The target is a head-tail adaptor protein from Massilia.

Target sequence: MAAPFKCDEKVTVQRRTTVTDPDSGVELDDWIDFLVRYWAHVQDTLPSRSESTKNGMHMATQPARMRMQAAAAVNTEMRVILHSRGDRVAQIISGPAMLDDRVHYEFMIEGFKHG

Starting antibody Fv, with VH and VL each numbered sequentially: VH: EVKLVESGGGLVKPGGSLKLSCAASGFTFSLRQMSWVRQTPEKRLEWVATILHDNQPLYSLDSVKGRFTFFRDNARNTLYLQMSSLRSEDTAMYFCSRPDARYALIYWGQGTLVTVSS VL: DVLMTQTPLSLPVGLGDQASISCRSSQSLQNSDGDYFLEWYLQKPGQSPKLLIYKASKRFSGVPDRFSGSGSGTDFTLKISRVEAEDLGVYYCFQDHGYQPTFGGGTKLEIK

Structure prediction before any mutation:
Amino acid sequence: MAAPFKCDEKVTVQRRTTVTDPDSGVELDDWIDFLVRYWAHVQDTLPSRSESTKNGMHMATQPARMRMQAAAAVNTEMRVILHSRGDRVAQIISGPAMLDDRVHYEFMIEGFKHG
Amino acid sequence: EVKLVESGGGLVKPGGSLKLSCAASGFTFSLRQMSWVRQTPEKRLEWVATILHDNQPLYSLDSVKGRFTFFRDNARNTLYLQMSSLRSEDTAMYFCSRPDARYALIYWGQGTLVTVSS
Amino acid sequence: DVLMTQTPLSLPVGLGDQASISCRSSQSLQNSDGDYFLEWYLQKPGQSPKLLIYKASKRFSGVPDRFSGSGSGTDFTLKISRVEAEDLGVYYCFQDHGYQPTFGGGTKLEIK
Repeated sequence: MAAPFKCDEKVTVQRRTTVTDPDSGVELDDWIDFLVRYWAHVQDTLPSRSESTKNGMHMATQPARMRMQAAAAVNTEMRVILHSRGDRVAQIISGPAMLDDRVHYEFMIEGFKHG
Repeated sequence: EVKLVESGGGLVKPGGSLKLSCAASGFTFSLRQMSWVRQTPEKRLEWVATILHDNQPLYSLDSVKGRFTFFRDNARNTLYLQMSSLRSEDTAMYFCSRPDARYALIYWGQGTLVTVSS
Repeated sequence: DVLMTQTPLSLPVGLGDQASISCRSSQSLQNSDGDYFLEWYLQKPGQSPKLLIYKASKRFSGVPDRFSGSGSGTDFTLKISRVEAEDLGVYYCFQDHGYQPTFGGGTKLEIK
């Protein structure tokens, strides 16, 4: 498949884990880096947002489509930091779905906490 | 604290082979992406490879493809670089590194020297 | 690959002098947020490189304010307002905006 998209945004995919701090022995819930500073395509999926954005509203969530290669192990229990978007955090809500090129995987992501 | 210790460097003739090791501690190695970076005698720095948690290579330098094999043993917390068909331009100090989300190169080992000369 | 061209290769200075190091990339390092994927590192003799500046202009924790980074697009500059002995070594610019990270060729800061 000709690649109709560019992977020109930097992301970090993180997984949740429970780790024991070896110094203190305390068990922690933490987000651990999984794919670090990785290239992805990220495109907002907002046909309905154009109809709702006339007045500059804060968004509770913002859905987007994310594509990246070598990502068969990325799943919906993980989150992503969008380094090209102010290090905003999004949850992965669907995927992986292999694209026709058999190289890239597609995900739907959603998130932001508005201020 | 994160600690990375490289070993296995040495003097080798062109066409020869070496296996480098990077012993890791102070973090959950089996979950983390790792990298090799080298510094030539002219002090140039090159990013050689990135290796995923599950032993899949993500990137490698074009000039080493087909000659260098990157892998890890998560049970031993050790990253490996198997070099073959070595050339004089592969002469360098080899560092392992753990990339970080905030900064690309904050965690480095001390390096191990590979010298390729006839 | 993104080519990083650093000048000068060697920069002799007197202690207390201002130093300026230039880095040029073969393509823009700007992300969609307007920030730049450009970092500066200092390698002192016998040590691994240490981070000084990230996102072109932000000082890493503990870096003295005599270090400043600036630039945009493809042209970036590291300045040291008053060089001290501990500032001597080799400076590198670094990008990971492209699909493979690359370094500038290095600038050796040394006593005049």

All structures and outcomes here are computed predictions, and real binding may differ.

Problem: Do VH Leu58→Thr and VH Pro99→Leu strengthen or weaken the complex?

Solution: They are predicted to weaken it. VH Leu58 originally rests against target Tyr38, and VH Pro99 against target Val36. The variant has no reliable pose, so neither edit can be singled out.

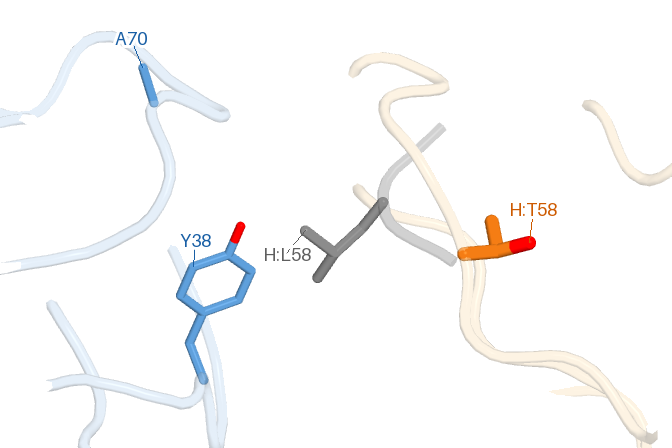
VH Leu58→Thr near target Tyr38 and Ala70, with the old side chain gray, the new one orange and target residues blue. These views use one predicted model apiece and draw its polar contacts as dashes; only those that persist from model to model count as bonds in the text.

Problem: Would you expect VH Leu31→Tyr to loosen the binder's hold?

Solution: No, the predicted hold is about the same. Tyrosine keeps leucine's contact with target Ile32 and also reaches target Arg15, without evident benefit. The starting sequence remains the working design.

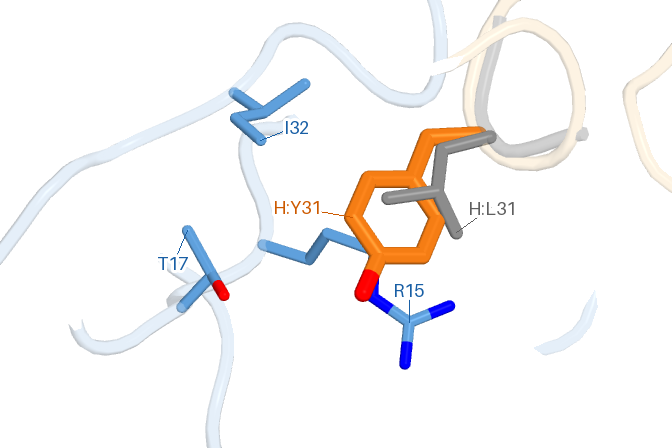
VH Leu31→Tyr with target Arg15, Thr17 and Ile32.

Problem: How would binding shift with VH Leu58→Arg and VL Asp96→Trp?

Solution: It would probably not shift, and neither edit is kept. VH Arg58 still lies against target Tyr38. VL Trp96 gives up a salt bridge to target Arg37 and a backbone hydrogen bond to target Lys10, but packs against target Val36 and Arg37, which may compensate.

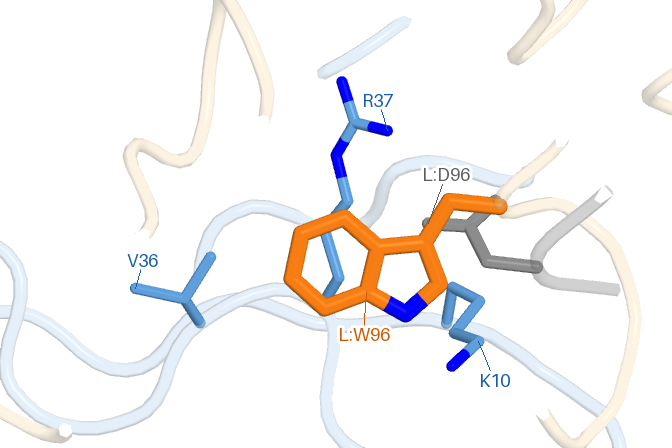
VL Asp96→Trp with target Lys10, Val36 and Arg37.

Problem: Would VH Gln33→Phe, VH Tyr59→Ser and VL Tyr99→Gly make the binder better?

Solution: Probably not; it looks far worse, with no dependable pose. Both tyrosines only graze target Trp39, whereas VH Gln33 hydrogen-bonds to the backbone of target Val36. Phenylalanine cannot make that bond, a plausible but unisolated cause.

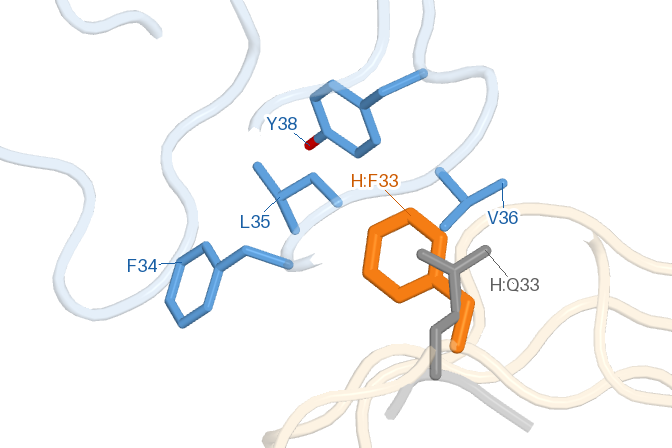
VH Gln33→Phe with target Phe34, Leu35, Val36 and Tyr38.

Problem: Is VH Ala101→Asp expected to increase affinity?

Solution: No; a large decrease is expected. The alanine, in CDR-H3, nestles against target Thr12 and makes backbone hydrogen bonds with target Asp33 and Arg37. The variant cannot be placed with confidence, perhaps because a larger, charged group fits poorly so near target Asp33.

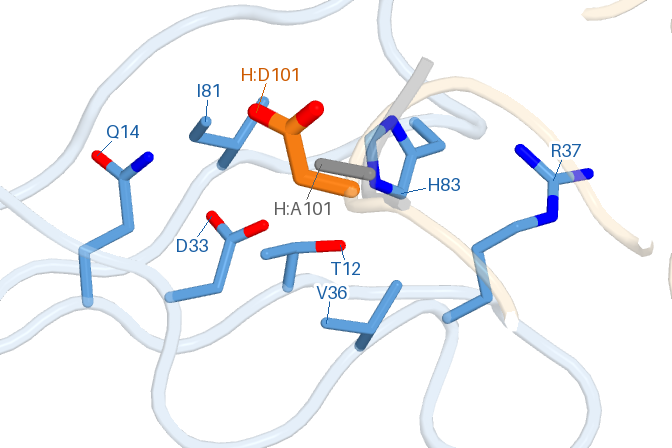
VH Ala101→Asp amid target Thr12, Asp33, Val36 and Arg37.

Problem: Do VH Leu31→Lys, VH Leu58→Val and VH Tyr103→Gln strengthen or weaken the complex?

Solution: They weaken it greatly in the prediction. The leucines cover target Ile32 and Tyr38, while the tyrosine just brushes target Arg37. Lysine might repel target Arg15, but three edits and no trustworthy pose leave the cause open.

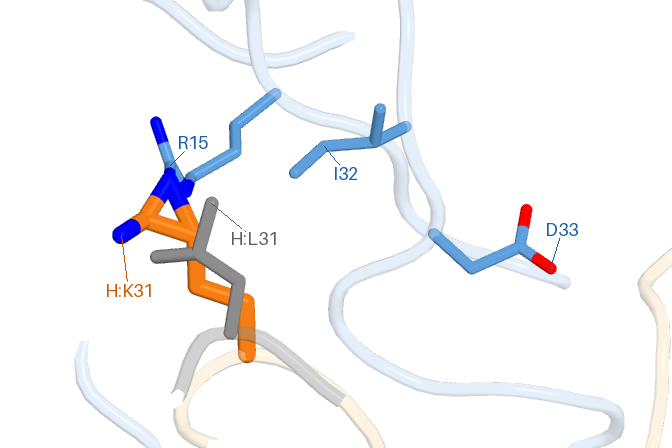
VH Leu31→Lys with target Arg15, Ile32 and Asp33.

Problem: Would you expect VL Gln30→His to loosen the binder's hold?

Solution: No, it is predicted to tighten it, and this becomes the working design. Neither side chain touches the target steadily. Elsewhere, VL Tyr99 settles against target Trp39 while VL Gly98 loses its backbone hydrogen bond there. That exchange does not clearly explain the gain.

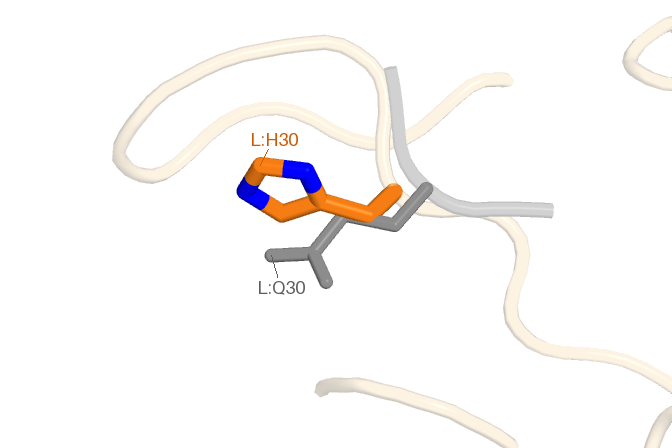
VL Gln30→His, with no target residue close enough to draw.

Problem: How would binding shift with VH Leu31→Asp?

Solution: It would likely weaken. In the working design, leucine packs against target Arg15 and Ile32. Aspartate still touches Ile32 and forms a salt bridge with Arg15, yet this apparently cannot replace a larger nonpolar surface.

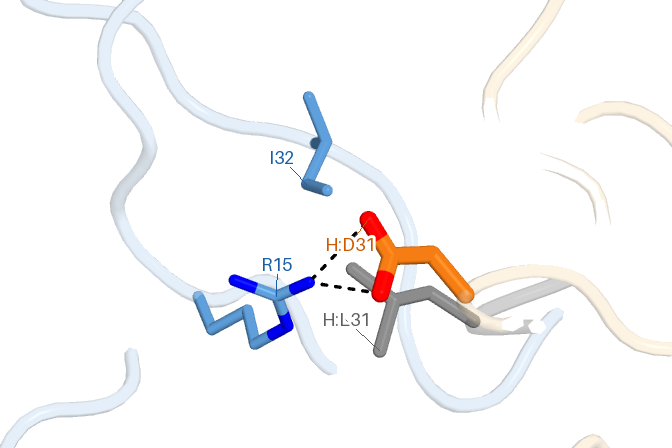
VH Leu31→Asp with target Arg15 and Ile32.

Problem: Would VH Tyr103→Asp, VL Phe37→Leu and VL Asp96→His make the binder better?

Solution: Probably not; it looks much worse and has no convincing pose. VL Phe37 lies against target Lys10 and His83, VL Asp96 pairs with target Lys10 and Arg37, and VH Tyr103 skims that arginine. Losing aromatic packing and salt bridges together may be too much.

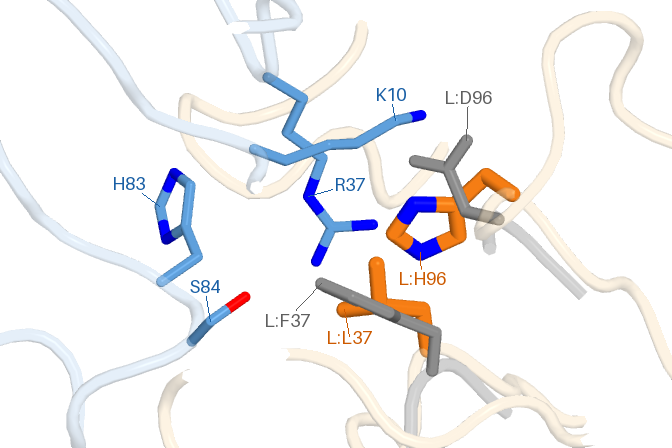
VL Asp96→His and Phe37→Leu, laid onto the earlier pose, with target Lys10, Arg37, His83 and Ser84.

Problem: Are VH Pro57→Leu and VL Asp35→Lys expected to increase affinity?

Solution: Yes, an increase is expected, and both join the working design. Neither position makes a lasting target contact before or after, so contacts offer no explanation. Loop shape or overall charge could be involved.

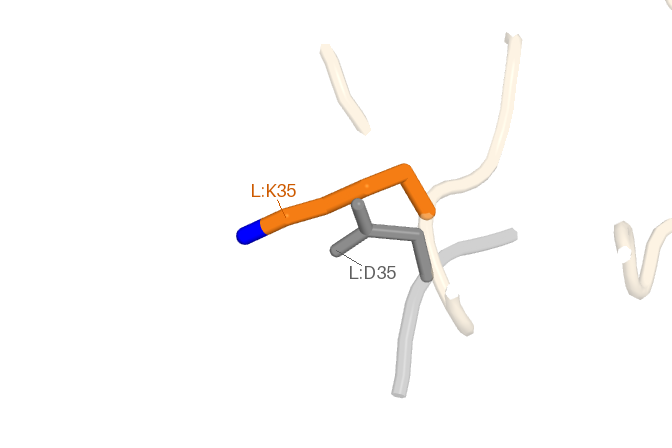
VL Asp35→Lys, with no target residue close enough to draw.

Problem: Do VH Leu31→Phe, VH Pro99→Tyr and VH Asp100→Asn strengthen or weaken the complex?

Solution: They are predicted to weaken it sharply. VH Phe31 additionally reaches target Thr17, VH Tyr99 adds packing and a hydrogen bond with target Arg37, and VH Asn100 removes a negative charge near target Asp33. However, VH Arg32 loses its salt bridge and hydrogen bond to that aspartate, which may outweigh these gains.

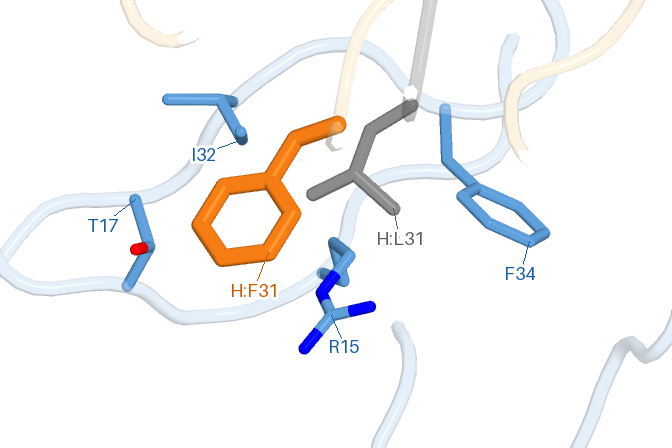
VH Leu31→Phe with target Arg15, Thr17, Ile32 and Phe34.

Problem: Would you expect VH Gln33→Trp and VL His97→Asp to loosen the binder's hold?

Solution: Yes, the modelled hold loosens greatly, leaving no credible pose. The histidine only lightly touches target Lys10 and Trp39, so the likelier cause is losing the glutamine's hydrogen bond to target Val36.

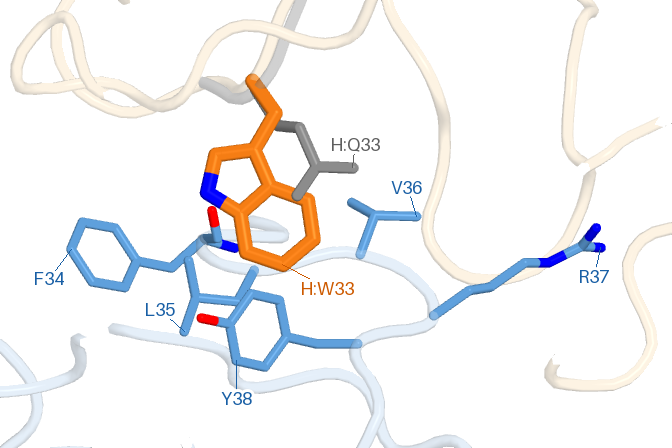
VH Gln33→Trp, laid onto the earlier pose, with target Phe34 through Tyr38.

Problem: How would binding shift with VH Leu31→Asp and VL Ser32→Glu?

Solution: It would likely weaken a great deal. VH Asp31 pairs with target Arg15 but leaves target Ile32, and VL Glu32 loses serine's hydrogen bond to the backbone of target Ser84. Packing by VH Pro99 on target Val36 and VL Phe37 on target Arg37 also disappears. The aspartate is already unfavorable alone, but the pair fares worse.

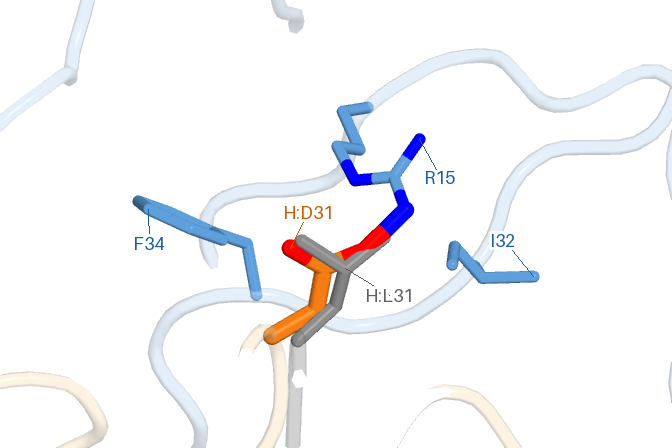
VH Leu31→Asp with target Arg15, Ile32 and Phe34.

Problem: Would VH Ala104→Gly, VL Ser32→Glu and VL Tyr99→Glu make the binder better?

Solution: Probably, yes, and all three enter the working design. VH Gly104, like alanine, only grazes target Arg37. VL Glu32 trades the hydrogen bond for faint contact with target Ser84 and Arg85, and VL Glu99 lets go of target Trp39. VL Asp96 gains packing on target Arg37, but these contacts hardly explain the improvement or assign it to one edit.

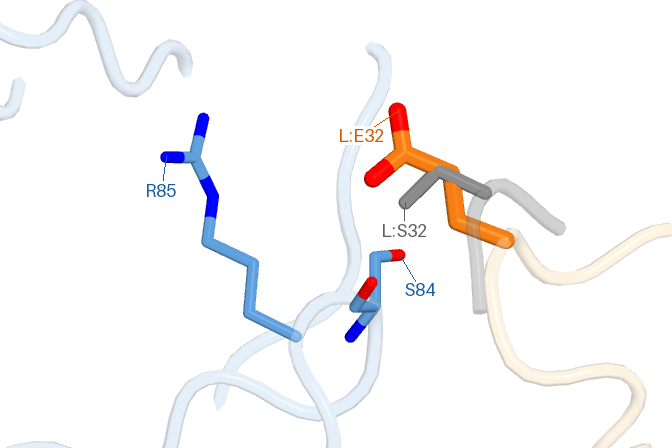
VL Ser32→Glu with target Ser84 and Arg85.

Problem: Is VH Gln33→Trp alone expected to increase affinity?

Solution: No; a large decrease is expected, and the edit is dropped. Tryptophan packs against target Leu35, Val36 and Tyr38, but the hydrogen bond moves from the backbone of Val36 to that of target Phe34. VH Arg32 also loses its bond to the backbone of target Asp33. Bulk here seems to disturb precise polar pairing, consistent with the earlier aromatic replacements.

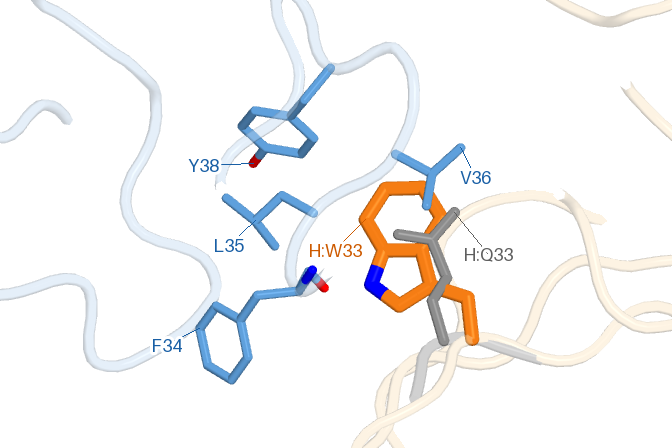
VH Gln33→Trp with target Phe34, Leu35, Val36 and Tyr38.

The best design carries VH Pro57→Leu and Ala104→Gly with VL Gln30→His, Ser32→Glu, Asp35→Lys and Tyr99→Glu. It is predicted to bind far better than the start, with moderate confidence in its interface.

Final sequence: VH: EVKLVESGGGLVKPGGSLKLSCAASGFTFSLRQMSWVRQTPEKRLEWVATILHDNQLLYSLDSVKGRFTFFRDNARNTLYLQMSSLRSEDTAMYFCSRPDARYGLIYWGQGTLVTVSS VL: DVLMTQTPLSLPVGLGDQASISCRSSQSLHNEDGKYFLEWYLQKPGQSPKLLIYKASKRFSGVPDRFSGSGSGTDFTLKISRVEAEDLGVYYCFQDHGEQPTFGGGTKLEIK

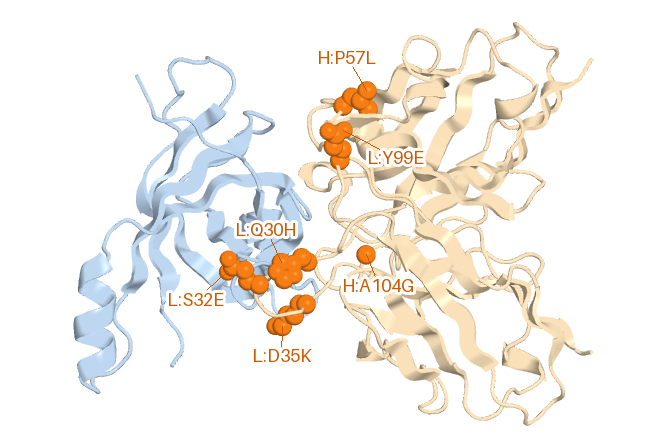
The whole complex, with the target pale blue, the binder pale orange and side chains differing from the start as orange spheres.

Against this target, the predictions favor preserving the contacts along its Ile32–Tyr38 stretch: VH Arg32 pairing with target Asp33, VH Gln33 bonding to the backbone of target Val36, and a small VH Ala101 beside target Thr12. Leucine or tyrosine at VH 31 suits target Ile32, while VH Leu58 and Pro99 cover target Tyr38 and Val36.

The favored design also meets target Lys10 and Arg37 with aromatic VL Phe37 and acidic VL Glu39 and Asp96, though tryptophan is tolerated at VL 96 alongside VH Arg58. VL Lys55 pairs with target Asp87.

The predictions disfavor bulky aromatics at VH 33 and aspartate at VH 31 or 101. Their gains come from edits at or beyond the interface's edge, and extra contacts alone do not promise a better design.